Designing a minibinder against an HD domain-containing protein from Holdemania

Target sequence: MALSILQRKKGGDRMKNDPSQREAVITAYLSALRARDKETSSHSLRVSRLACEMAAELAWSEARCQKLKEGALMHDLGKLAISDAVLLKPGRLNDWQWQQMRKHPAEGARLIRQTPILNDLAPMVLQHHERWDGKGYPYGLKAAEICEEARVLALADAYDAMICRRPYHASMPLPEVLSQIEQGRGNQFDPELTDCFLRLHHPF

Starting binder: PTLEEQKKATESAATGLKMLVRLLKKALAESSDRGRRSALKAVIKPNEVGAKRLDKKAAQLQEQIEAAQ

This is the structural model for those sequences.
Amino acid sequence: MALSILQRKKGGDRMKNDPSQREAVITAYLSALRARDKETSSHSLRVSRLACEMAAELAWSEARCQKLKEGALMHDLGKLAISDAVLLKPGRLNDWQWQQMRKHPAEGARLIRQTPILNDLAPMVLQHHERWDGKGYPYGLKAAEICEEARVLALADAYDAMICRRPYHASMPLPEVLSQIEQGRGNQFDPELTDCFLRLHHPF
Amino acid sequence: PTLEEQKKATESAATGLKMLVRLLKKALAESSDRGRRSALKAVIKPNEVGAKRLDKKAAQLQEQIEAAQ
Repeated sequence: MALSILQRKKGGDRMKNDPSQREAVITAYLSALRARDKETSSHSLRVSRLACEMAAELAWSEARCQKLKEGALMHDLGKLAISDAVLLKPGRLNDWQWQQMRKHPAEGARLIRQTPILNDLAPMVLQHHERWDGKGYPYGLKAAEICEEARVLALADAYDAMICRRPYHASMPLPEVLSQIEQGRGNQFDPELTDCFLRLHHPF
Repeated sequence: PTLEEQKKATESAATGLKMLVRLLKKALAESSDRGRRSALKAVIKPNEVGAKRLDKKAAQLQEQIEAAQ
């Protein structure tokens, strides 16, 4: 789905769109994520859709939505640098393993900054685990110090992690997911973006 | 875009694919599962070929830049 959004191919006479070397690199990175861990790849696609729904509700420009879409697809890119013993472990991670997993935002931003045509995605990838209350990682950024794209991603990422069945985690019923997100308003999550997210996902 | 902008984008893409290959080879070295190793190899090879093709394209763009001066 995300690949068809980034790049469209027509029949046999459609030229490869080389003006977007950026799209080609993003496509390669998504293929690598899938080869490392299919769930991470699927998660990134779902987070991209959720984030884009929020951006539309917030009336973001088309260019801004495209950037968010791409950043959402890449937000877990740093998992390519995480060892198999941590990334693919069945069950819960111990404290040391969690420390290794928590490196993925910084590793992802580092990978992006080594690929200059993607450099504008680095802030949201770096910051997507920051918390509104400043208790997040890697830097403990607080409130508006966190870029708005990362604040949107934080909601979409948390929602997907709770609602979707994963090999290591049972899924959570939707009313409980929405309750957890509401309880995170003003602590884990940007309060205004939380209100936007809840409007989109309440069946009214 | 200018020829110089096209060359920079092409070089950046080549750098990205080379970095990706390096990370996948590290994962391959850690993996003992035959199916997983096969999946990693299937992604590594096309990206190695792609990086070399992009290096060649960047060199061709450089020749065009020099011809236009």

Every structure and outcome here is a prediction, with no measurement of affinity behind it.

The first mutant, R22Y in binder helix 1, is level with the starting design by the score. Neither arginine nor tyrosine keeps up a contact with the target, and the loss of binder M19's contact with target Q114 has no evident cost. The starting design remains the current lead.

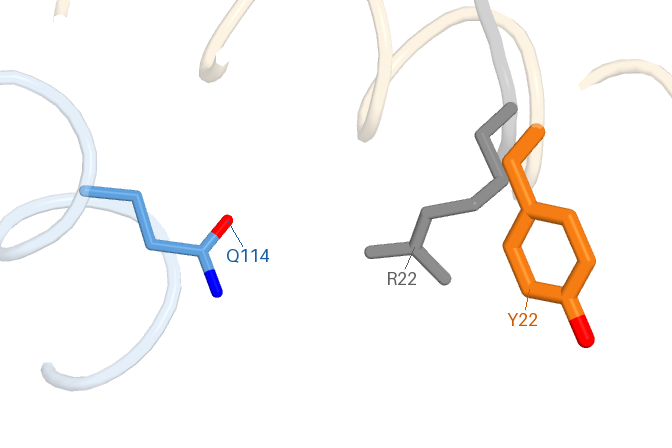
R22Y is shown with target Q114, with the old side chain in gray, the new one in orange and the target in blue. Each close-up shows one of several predicted models, with close polar atoms joined by dashes; the text follows the consensus of the predictions, so the two can differ.

L20M, in helix 1, also ties with the current lead and is not kept. Methionine lies against target A28, Y29 and A32 just as leucine does, so this helical patch seems to accept either nonpolar side chain.

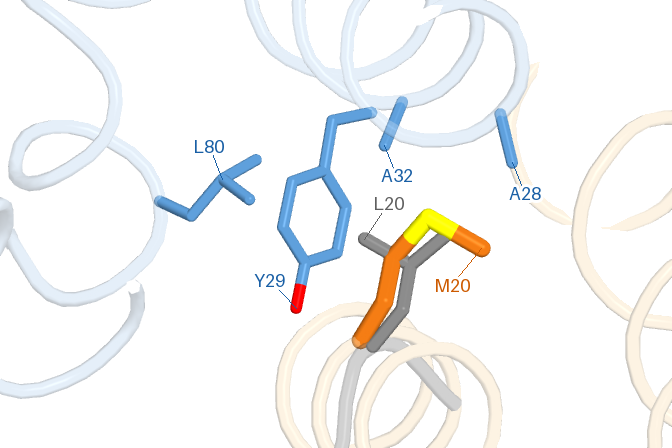
L20M is shown with target A28, Y29, A32 and L80.

With A13L, in helix 1, the score is essentially unchanged. Leucine rests on target Q21 and V25, which alanine only grazes, but binder S12 loses its hydrogen bond to the backbone of target I117. Gain and loss may cancel, and alanine stays.

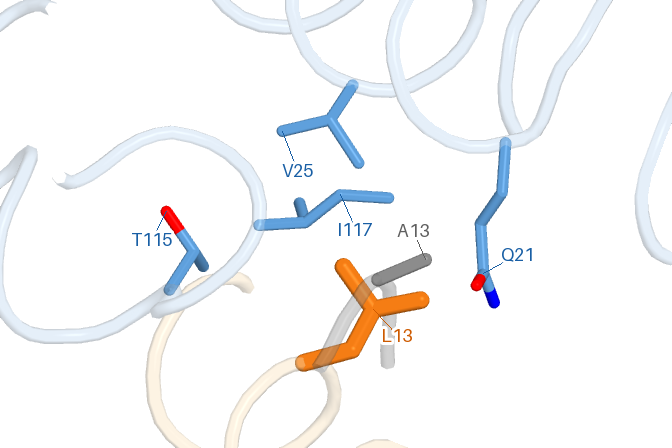
A13L is shown with target Q21, V25, T115 and I117.

K8M, early in helix 1, is superior by the score and becomes the current lead. Neither side chain has a lasting target contact here, so the local contacts do not explain the gain. Elsewhere, binder R36 gives up both a salt bridge with target D84 and a repulsive approach to target R36, with an unclear net effect.

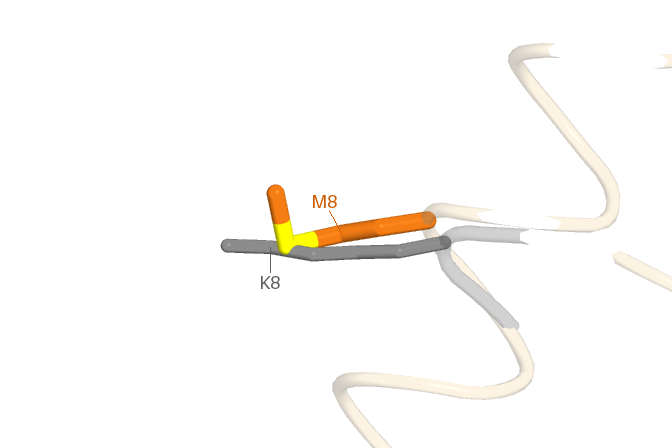
K8M is shown with no target residue near enough to draw.

The mutant S12R, in helix 1, is far inferior by the score and is discarded. Serine fits against target P116 and I117 and hydrogen-bonds to the I117 backbone, whereas arginine keeps only the P116 contact. The long, charged side chain probably cannot sit so close to the target's main chain.

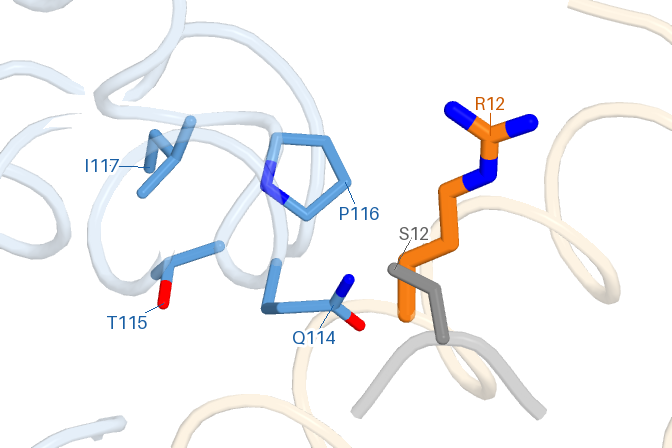
S12R is shown with target Q114, T115, P116 and I117.

By the score, L54F in helix 2 is superior, and it joins K8M in the current lead. Leucine only brushes target Q21, while phenylalanine lies against both Q21 and A24. The larger, flat ring plausibly closes a gap between the binder and this target helix.

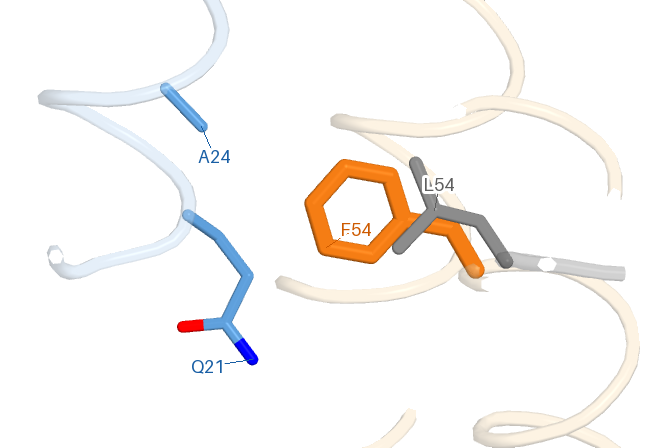
L54F is shown with target Q21 and A24.

K57R, in helix 2, comes out even with the current lead and is not adopted. Lysine just reaches target Q21, and arginine finds no regular partner. Exchanging one positive side chain for another at the rim appears to matter little.

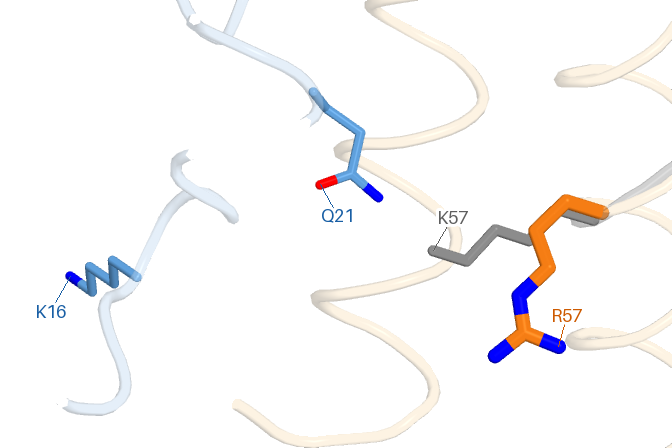
K57R is shown with target K16 and Q21.

E30Q, late in helix 1, is equivalent by the score, so glutamate stays. Glutamate hydrogen-bonds to the backbone of target D84 but also brings its negative charge near that aspartate's. Glutamine removes both the repulsion and the bond, only skimming target S83 and D84, and the two effects may offset each other.

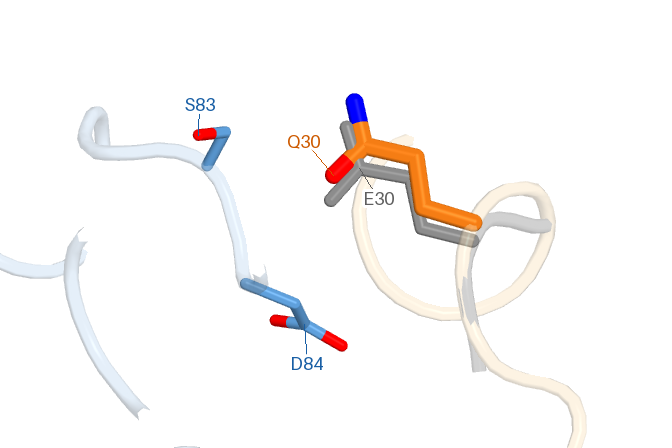
E30Q is shown with target S83 and D84.

At the same position, E30Y also ties and is left behind. Tyrosine makes no sustained target contact, although binder L40 now reaches target R36. Taken with the glutamine mutant, this suggests that glutamate's interaction with target D84 has little net value.

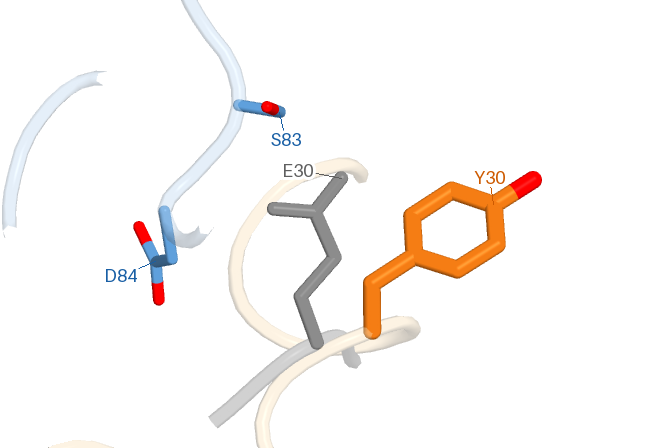
E30Y is shown with target S83 and D84.

The change L40M, in helix 2, proves superior by the score and enters the current lead. Leucine touches target A35, and methionine extends the contact to target R36, perhaps because its flexible chain can follow the arginine's nonpolar stem. Other gains may contribute: the backbone of binder G16 forms a hydrogen bond to target Y29, and binder E30 settles against target S83 and D84.

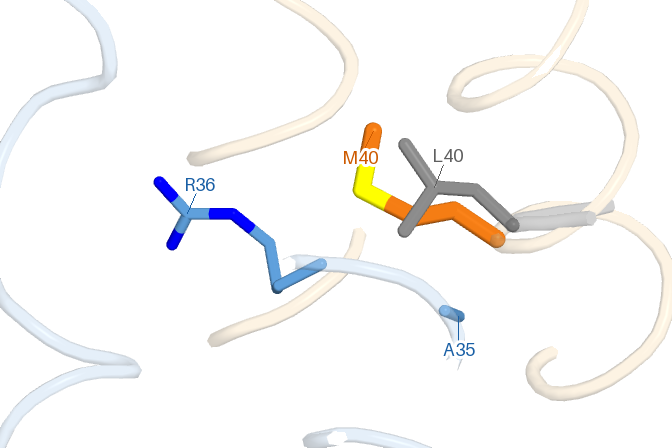
L40M is shown with target A35 and R36.

L17F, in helix 1, is inferior by the score and is dropped. Leucine contacts target V25, while phenylalanine also covers A24 and A28, and binder M19 gains target Y29. However, the hydrogen bond from binder G16 disappears, binder L20 leaves target A32, and binder L24 leaves target R36. The ring may improve its own contacts while prying the helix out of position.

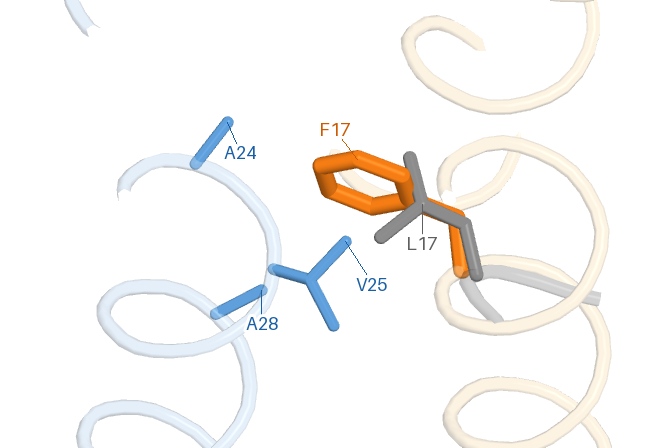
L17F is shown with target A24, V25 and A28.

K57M, in helix 2, leaves the score about where it was and is not kept. Lysine has no persistent contact in the current lead, and methionine only grazes target Q21. Binder M40 loses its contact with target R36 at no apparent cost, which cautions against crediting that contact alone for the gain from L40M.

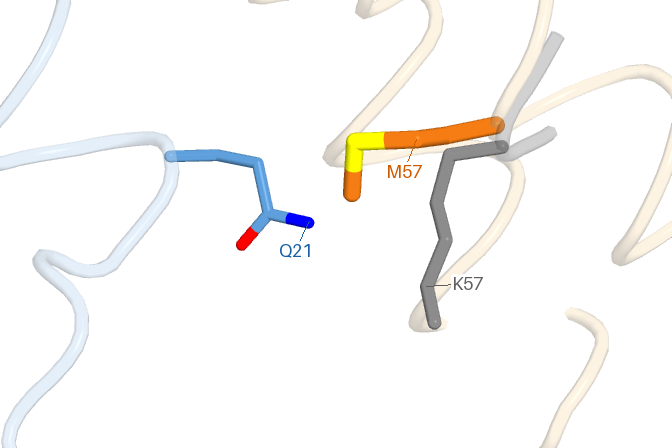
K57M is shown with target Q21.

R36I, in binder helix 2, is far inferior by the score and is rejected. The binder's arginine lies against target L88, whereas the isoleucine meets target T27, with the binder docked in a different pose. A short, branched, uncharged side chain may be unable to support the original placement, though this mutant does not separate length from charge.

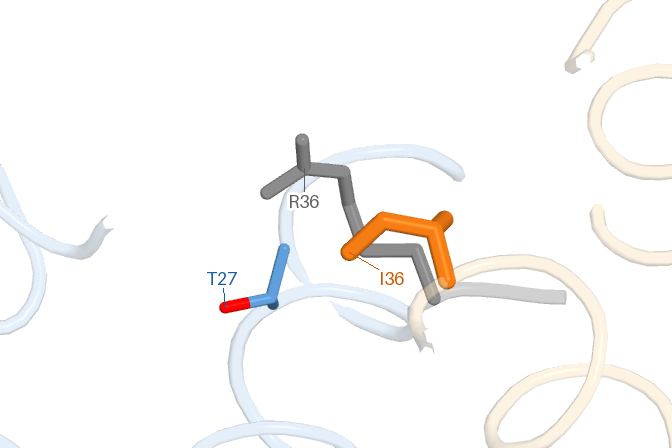
R36I is shown with target T27, with the old binder laid onto the new pose.

The double mutant G16F/K57M, with a change in each helix, is superior by the score, and both changes pass into the current lead. Glycine offers only a backbone hydrogen bond to target Y29. Phenylalanine trades it for a largely hydrophobic pocket formed by target V25, Y29, M74, L77, T115 and L118. Binder M57 again only grazes target Q21, and since K57M alone made no difference on the same lead, G16F is the likely source of the gain. Burying the ring apparently outweighs the contacts that binder M19, L23 and L24 lose with target Q114, L111 and R36, respectively.

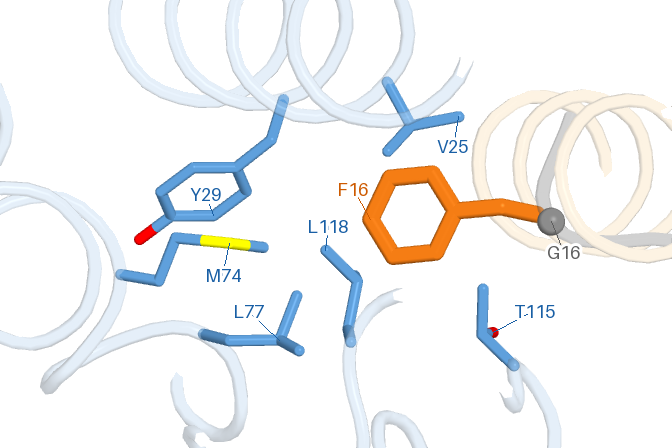
G16F is shown with target V25, Y29, M74, L77, T115 and L118.

M19A, in helix 1, is on a par with the current lead by the score. Methionine touches target L111 and alanine falls short of it, so that contact seems dispensable. Methionine is retained.

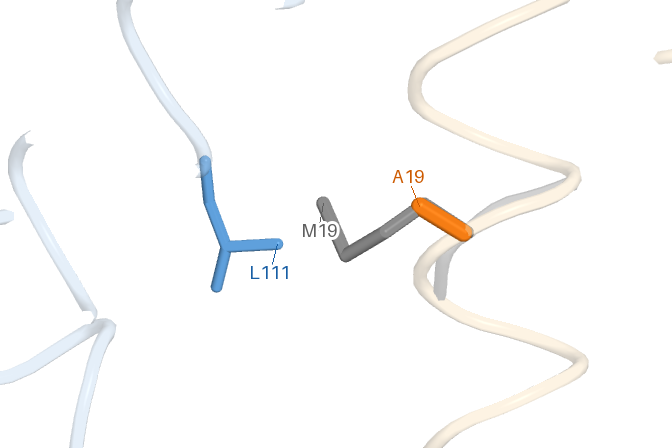
M19A is shown with target L111.

The best design overall carries K8M/G16F/L40M/L54F/K57M. It is far superior to the start by the score, and its interface is predicted with confidence.

Final binder: PTLEEQKMATESAATFLKMLVRLLKKALAESSDRGRRSAMKAVIKPNEVGAKRFDKMAAQLQEQIEAAQ

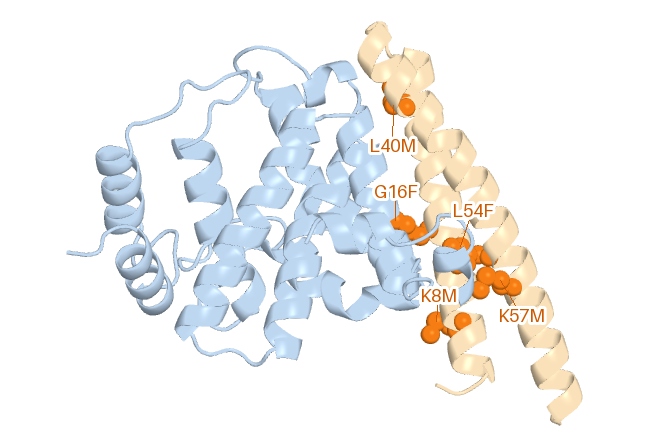
The whole final complex is shown with the target in pale blue, the binder in pale orange and the side chains that differ from the start as orange spheres.

Against this target, the predictions favor a mostly nonpolar face built around an aromatic ring at binder position 16, seated in the pocket that includes target Y29, M74, L77 and L118. Beside it, binder position 20 takes leucine or methionine against target A28, Y29 and A32, while binder L23 covers target L80 and A81. On helix 2, they favor methionine at 40, over target A35 and R36, and phenylalanine at 54, by target Q21. They also prefer methionine to lysine at binder position 8, which reaches target P116 in the final model.

The predictions favor keeping a small serine at binder position 12 against target I117, leucine at 17, and the long arginine at 36 against target L88. Binder positions 13, 19, 22, 30 and 57 tolerate the changes tried without clear benefit. The changes to avoid are a long, charged side chain at 12, a bulky ring at 17 and a short, branched one at 36. Added bulk appears to help predicted binding where the target has room for it, and to hurt where it disturbs the seating of the helix.